The target was a polymerase nucleotidyl transferase domain-containing protein from Terriglobus.

Target sequence: MNGRHEIDSRREQIEAICREHGVARLLVFGSVLRDDFNPDTSDIDLLVKFMPNVQKPWAGEYTDLQSAMEALFRRRVDVIPEGSIKNPYRLVNIEREQELLYAA

Starting minibinder: SKKEKIEALKEDIEWYENNIKEGKEESKEAKKKAEKEGEEAVKSFEKGLKKHLFYNYQQIKELEDLIKEIEKAQ

Predicted structure:
């Protein structure tokens, strides 16, 4: 559970960034929720859904959010649109090991 | 069945292909708006479009590889 301190220690800041950037839902998944998280090298993986008028993934909102989260966590953060992972083998693992961080 | 699994993956590839098409087509108007708003808006737009296209192409490749693995598993 080493990676959960990265999340838990930053809860208020995560919420503030989500409000500022128009996030409707934010989830975390991947190694940050597992014991194989490396505090020095591991990325943080996020699934995001924006409020209705901010839903075009080619707009700058995704990269703006990614930059804000990378500054907060001081590590690589991968921001992925909710629903955009279709590989069934990855989806099964993600659905088992995800945690809601923010909901508007 | 094997056929049904491959068909579902092909439908998902088509979904990603449509995302690419929409991004390229719809982004033309958004680019013009960003150009009128200034240099920072243009940089943000270009970064977002590049990430969108790259991500969707990567997903297509991943699914195409998966189809090949399923076909080999005969």
């Amino acid at each position: 559970m080493n990676g959960r301190h990265e999340i838990d220690s930053r809860r208020e800041q995560i919420e503030a960034i989500c409000r500022e950037h128009g996030v409707a839902r934010l989830l975390v998944f991947g190694s940050v929720l597992r014991d194989d998280f490396n505090p020095d090298t591991s990325d943080i993986d996020l699934l995001v859904k924006f409020m209705p008028n901010v839903q075009k993934p080619w707009a700058g909102e995704y990269t703006d959010l990614q930059s804000a989260m990378e500054a907060l966590f001081r590590r690589r953060v991968d921001v992925i649109p909710e629903g955009s992972i279709k590989n069934p083998y990855r989806l099964v693992n993600i659905e088992r090991e995800q945690e809601l961080l923010y909901a508007a | 069945s094997k056929k049904e699994k491959i068909e579902a993956l092909k439908e998902d590839i088509e979904w990603y292909e449509n995302n690419i098409k929409e991004g390229k087509e719809e982004s033309k108007e958004a680019k013009k708006k960003a150009e009128k708003e200034g240099e920072e808006a243009v940089k943000s737009f270009e970064k977002g479009l590049k990430k969108h296209l790259f991500y969707n192409y990567q997903q297509i490749k991943e699914l195409e590889d998966l189809i090949k693995e399923i076909e080999k598993a005969q």

All structures here were computed, and the effect of each mutation was inferred from those predictions rather than measured.

The first variant was Y16->Q + G48->Y + K51->H. In the binder's first helix, Y16 had packed against the target's S84 and K86 and hydrogen-bonded to their backbone. In the second, G48 had grazed the target's P57, W58, G60 and T63, while K51 had touched T63, formed a salt bridge with D78 and hydrogen-bonded to Q66 and the V79 backbone. With these mutations, the binder's predicted hold loosened sharply. No reliable pose emerged, and the starting design remained the reference. Lost polar contacts and crowding at position 48 were both plausible causes.

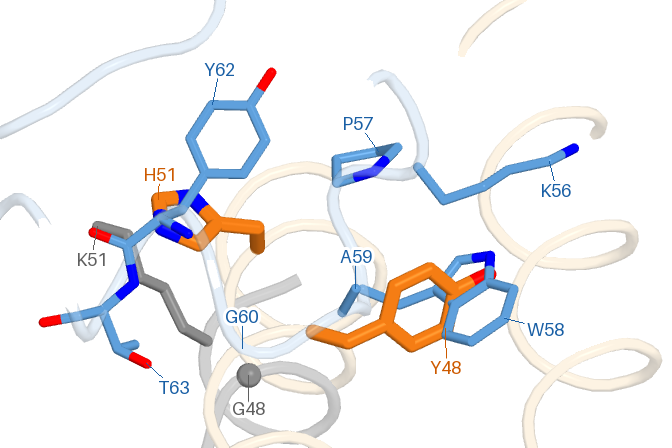
K51->H and G48->Y laid onto the earlier pose near the target's W58, G60 and T63, with old side chains gray, new ones orange and target residues blue. Each close-up shows one of several predicted models, with close polar atoms joined by dashes; the text counts only contacts that most of the models share.

K5->P changed a residue near the start of the first helix that had no steady target contact. Predicted binding improved, and this variant became the reference. The proline made no lasting contact either, although the binder's L49 now packed against the target's W58. Proline is often tolerated in a helix's first turn, but the contacts did little to explain the gain.

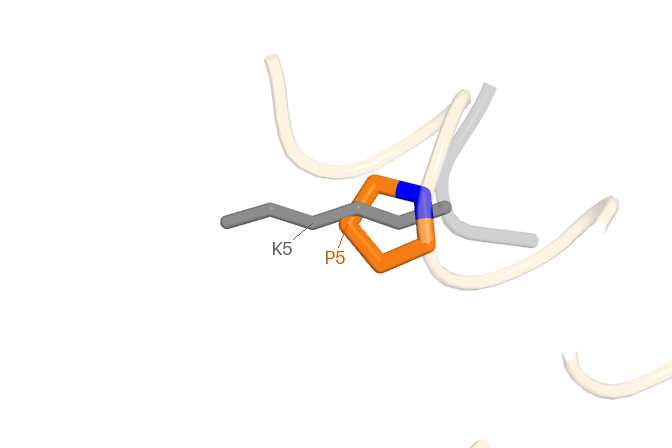
K5->P, with no target residue close enough to be drawn.

G48->S + L63->M altered the glycine beside the target's W58 loop and a second-helix leucine that had rested on the target's N87. For this variant, the computed affinity fell steeply, and the binder had no dependable pose. Methionine is a mild substitute for leucine, so one possibility was that even serine took up too much room at position 48.

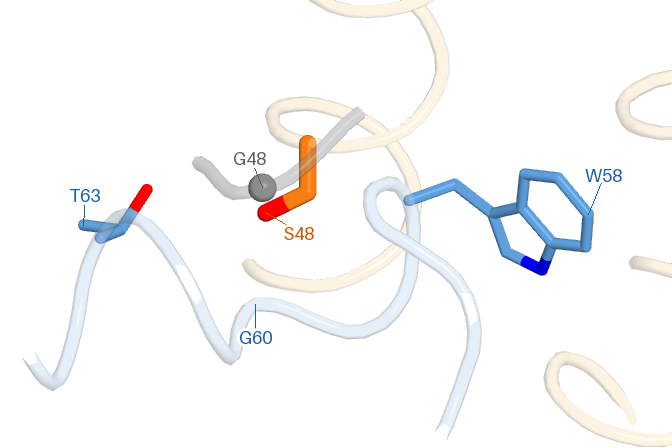
G48->S beside the target's W58, G60 and T63.

D12->E lengthened a first-helix side chain that had packed against the target's K86. With this single mutation, the modelled hold became far weaker, and the binder could not be placed with confidence. The charge was unchanged, so the extra length or flexibility may have been the problem.

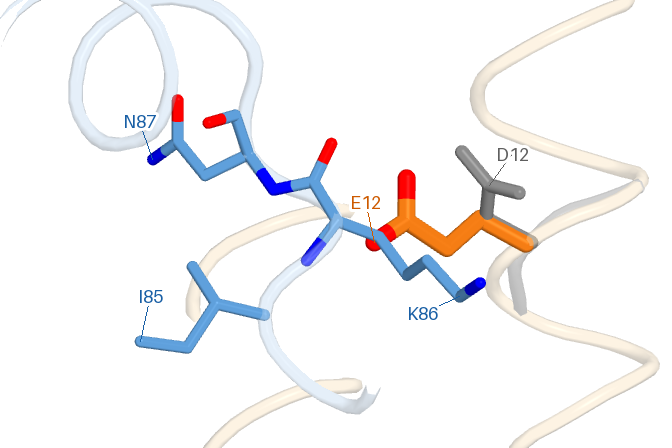
D12->E laid onto the earlier pose near the target's I85, K86 and N87.

In W15->L + L49->Y, the binder's tryptophan had lain against the target's S84 and K86, and its leucine against W58. Predicted binding after the pair was much reduced, with no trustworthy pose. Leucine offers far less surface than tryptophan and may have covered the target's loop poorly, though this variant could not separate the two mutations.

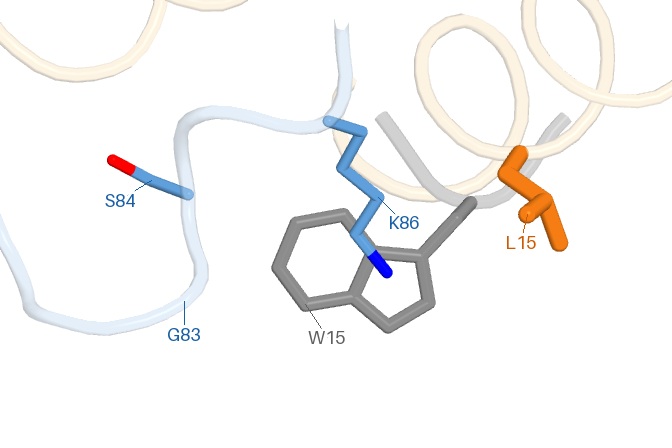
W15->L near the target's G83, S84 and K86.

D12->P + E26->K + L63->M changed binder residues that had packed on the target's K86, W58 and N87, respectively. The expected affinity declined. P12 and M63 kept their partners, but K26 had none and the pose shifted. The binder's S27, L49 and H52 all left the target's W58, while new contacts formed with its Y89 and S67. A mid-helix proline or a positive charge near the target's K56 could have prompted the move. Since a pose survived with M63, G48->S looked the likelier cause of the earlier loss.

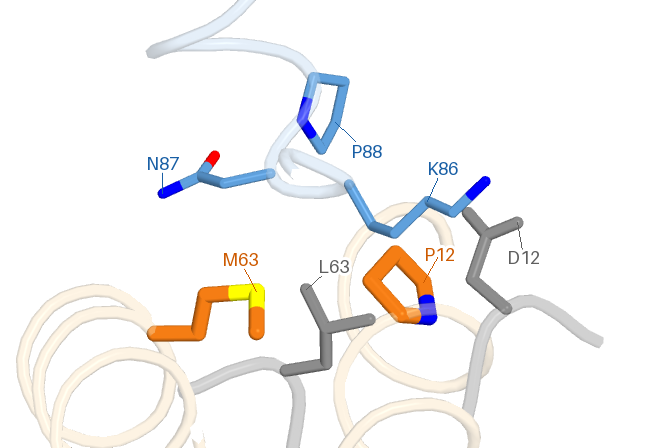
D12->P and L63->M beside the target's K86, N87 and P88.

E26->I + L63->E replaced the binder's glutamate on the target's W58 and its leucine on N87. With these mutations, the predicted hold slackened greatly, and no convincing pose was found. The variant both removed an acid near the target's K56 and put a charge where a nonpolar side chain had packed, and either could have been costly.

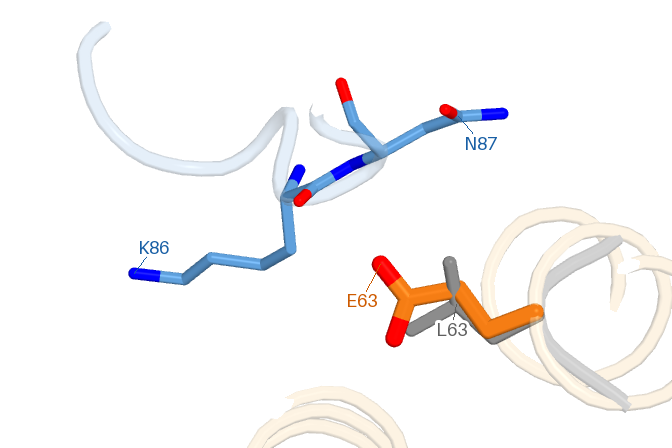
L63->E laid onto the earlier pose near the target's K86 and N87.

G23->I + Y55->L involved a first-helix glycine that had just brushed the target's W58 and a second-helix tyrosine that had packed on I80 and S84, hydrogen-bonding to the side chain and backbone of S84. Modelled binding dropped heavily, leaving the binder's placement uncertain. Leucine may have lacked the ring's reach, while isoleucine, which branches close to the backbone, may have fitted awkwardly at position 23.

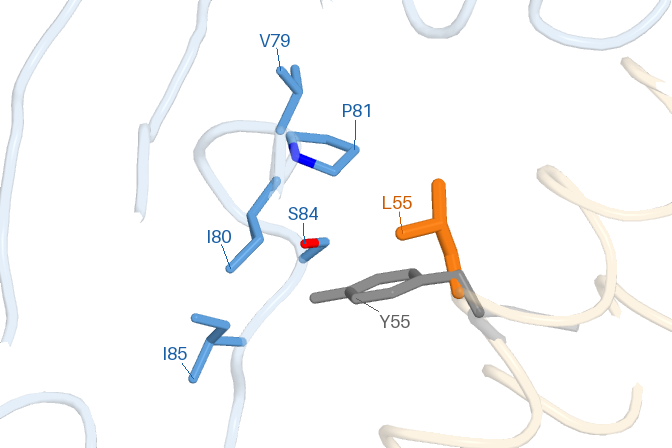
Y55->L near the target's I80, P81 and S84.

K3->E + Y55->F reversed a charge that had no steady target contact and removed the hydroxyl from that same binder tyrosine. For this variant, the predicted affinity improved, making it the reference. F55 still packed on the target's I80 and S84 without the hydrogen bonds, suggesting that the ring was what mattered. E3 stayed off the target, though an acid near a helix's N-terminus can stabilize it, so the credit could not be assigned.

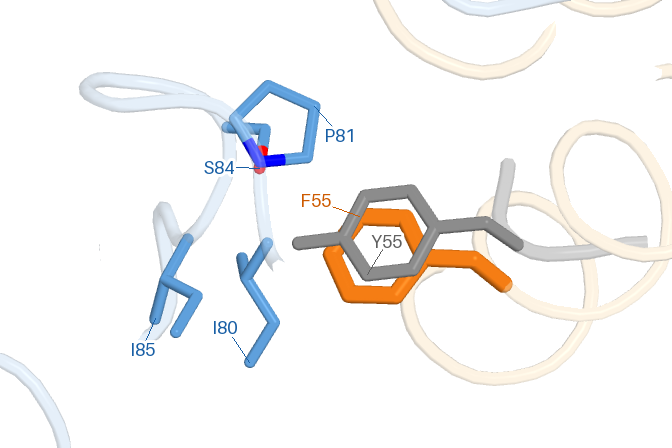
Y55->F against the target's I80, P81, S84 and I85.

Next came D12->G + E26->D + Q59->L. The binder's D12 had packed on the target's K86, E26 had formed a salt bridge with K56 and touched W58, and Q59 had skimmed S84 and R90. The computed hold loosened greatly. D26 and L59 kept the old contacts, but G12 hardly reached the target's K86. Despite some new packing on P81 and P88, the target's T63, D78 and V79 all lost contact with the binder's K51. That loss may explain the decline, although K51 itself had not been mutated.

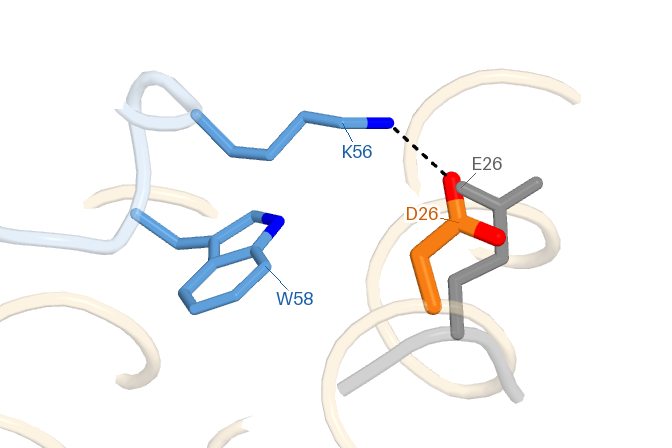
E26->D near the target's K56 and W58, with the old binder laid onto the new pose.

L49->Y was then tried alone, at a binder position that now only grazed the target's W58. Predicted binding was essentially unchanged, and the reference stayed. The tyrosine did pack on W58, but the added contact brought no clear benefit. Its harmlessness here pointed to W15->L as the likelier problem in their earlier pairing.

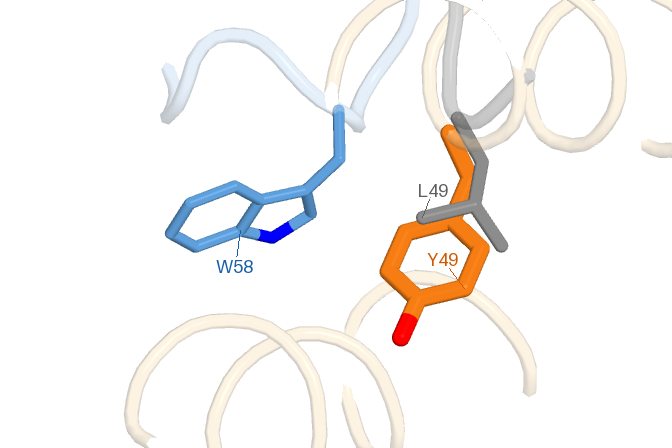
L49->Y beside the target's W58.

In D12->L + S27->T + G48->Q, the binder's D12 had touched the target's K86, S27 had packed on W58, and G48 had lain close to P57, W58 and T63. The expected affinity declined steeply, and no reliable pose remained. This fitted the idea that positions 12 and 48 had little tolerance for larger side chains, without isolating either.

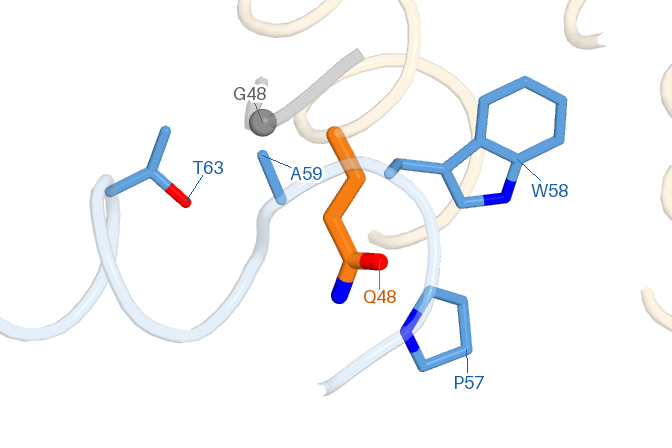
G48->Q near the target's P57, W58, A59 and T63.

G23->M + E46->K + L49->Y changed two binder residues at the fringe of the target's W58, plus a second-helix glutamate with no steady contact. With these mutations, the predicted hold tightened, and the variant became the reference. M23 and Y49 both packed on W58 as the binder's S27 and A30 left it, while K46 stayed off the target. The binder's F45 gained the target's A59, the G48 backbone hydrogen-bonded to T63, and E26 traded its salt bridge with K56 for packing. Since L49->Y alone had been neutral, flexible methionine plausibly helped enclose the target's tryptophan, although E46->K may also have contributed.

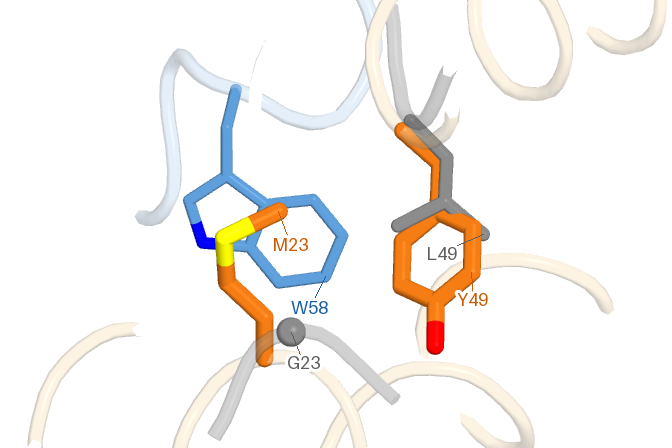
L49->Y and G23->M around the target's W58.

M23->G + S44->E + F55->Y restored two original residues and replaced a second-helix serine. The binder's M23 had packed on the target's W58, S44 had hydrogen-bonded to D64, and F55 had covered I80 and S84. Modelled binding was greatly reduced, with no credible pose. G23 and Y55 had both appeared in earlier references, so suspicion fell on E44, which would face the like charge of the target's D64.

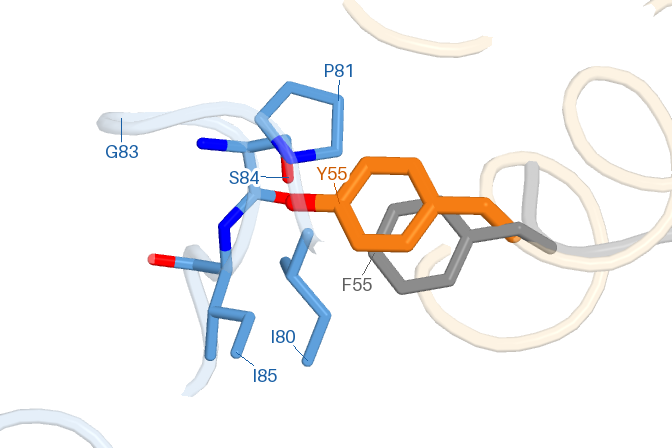
F55->Y laid onto the earlier pose near the target's I80, P81 and S84.

L9->H + Y16->I + F55->W altered a first-helix leucine that had brushed the target's P88, the tyrosine bonded to its S84 and K86 backbone, and the ring on I80 and S84. The computed affinity fell sharply, and the binder adopted a different pose. H9 met the target's N87 and R90, I16 had no steady partner, and W55 moved to A59, Y62, T63, P81 and the V79 backbone. Losing the tyrosine's anchoring while enlarging position 55 may have displaced the binder.

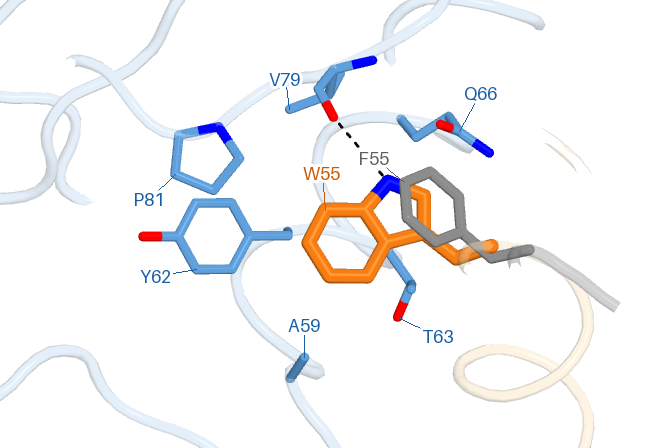
F55->W near the target's Y62, T63, V79 and P81, with the old binder laid onto the new pose.

S44->T + F55->L changed the binder's hydrogen-bond partner for the target's D64 and its ring on I80 and S84. With this pair, the predicted hold weakened greatly. T44 packed on the target's G60 and T63 instead of bonding to D64, and L55 had no stable contact. Threonine's methyl may have redirected its hydroxyl, and leucine appeared too short for the ring's job.

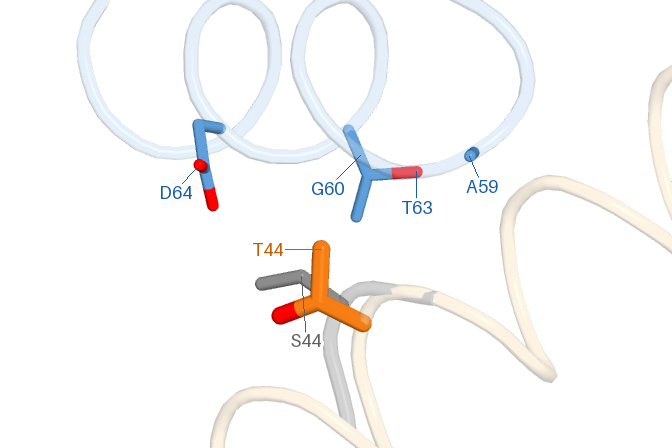
S44->T near the target's G60, T63 and D64.

F55->W + E62->M enlarged that ring and replaced a second-helix glutamate that had packed on and hydrogen-bonded to the target's N87 while forming a salt bridge with R90. Expected binding was much reduced. W55 packed on the target's I80 and I85 but left S84, and M62 only grazed N87. Methionine could not supply the lost polar interactions, a likely cost, though the bulkier ring may have shared the blame.

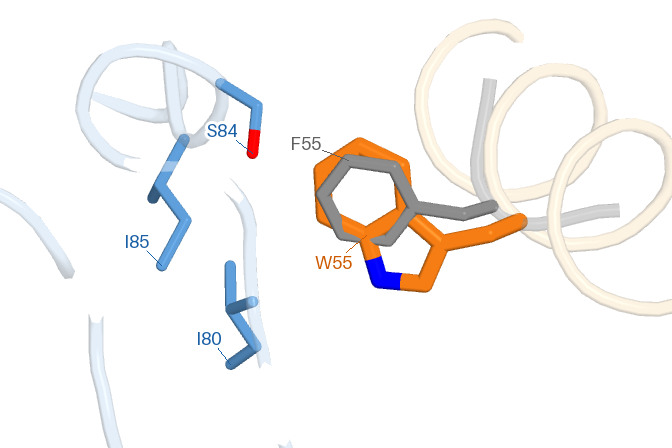
F55->W against the target's I80, S84 and I85.

In W15->N + M23->V + L66->F, the binder's W15 had packed on the target's S84 and K86, M23 on W58, and L66, late in the second helix, on P88 and Y89. The predicted affinity declined steeply. V23 and F66 kept their partners, but N15 had none. The binder's L9 and S27 gained contacts, while its Y16, G48 and H52 lost contacts with the target's S84, T63 and Y62, respectively. As with W15->L, removing the broad ring was a plausible cause.

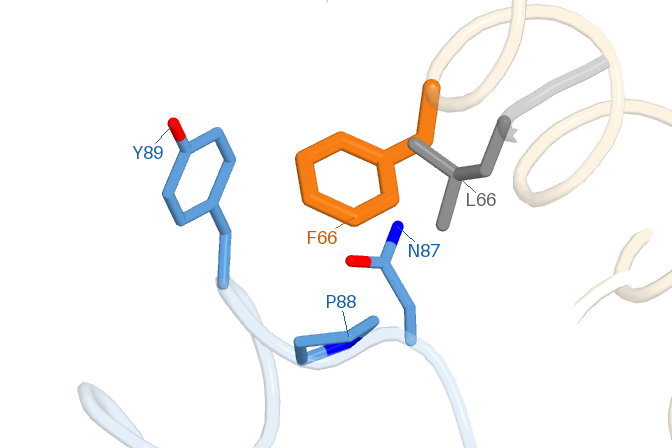
L66->F beside the target's N87, P88 and Y89.

The best design overall carried K3->E + K5->P + G23->M + E46->K + L49->Y + Y55->F. It had a confidently modelled interface and was predicted to bind far better than the starting design.

Final sequence: SKEEPIEALKEDIEWYENNIKEMKEESKEAKKKAEKEGEEAVKSFKKGYKKHLFFNYQQIKELEDLIKEIEKAQ

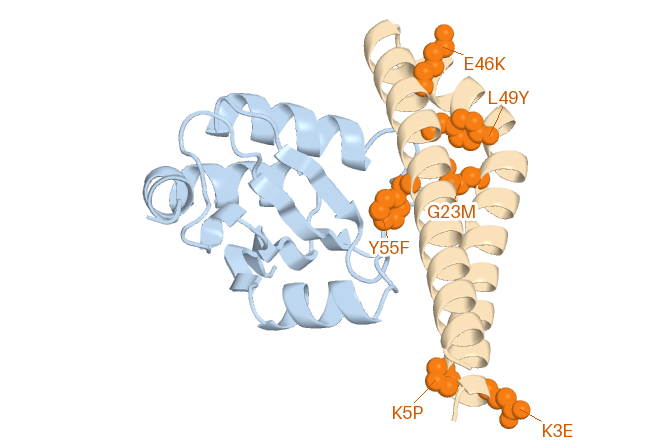
The final complex, with the target pale blue, the binder pale orange and side chains that differ from the start shown as orange spheres.

The predictions favored a binder that gripped two of the target's loops. Around W58, that meant nonpolar and aromatic packing from the binder's M23, F45, Y49 and H52. Along the target's I80 to K86, it meant the rings of W15, Y16 and F55, with Y16 also bonding to the backbone and a short D12 beside them. The binder's L63 and L66 covered the target's N87 to Y89. Polar contacts completed the fit, with the binder's K51 reaching the target's Q66, D78 and V79, E62 reaching N87 and R90, and S44 reaching D64.

The predictions argued against glutamate at binder position 12 and, less firmly because the mutations came in groups, against any side chain at 48, an acid at 44, leucine or tryptophan at 55, or giving up the rings at 15 and 16 and the charges at 51 and 62.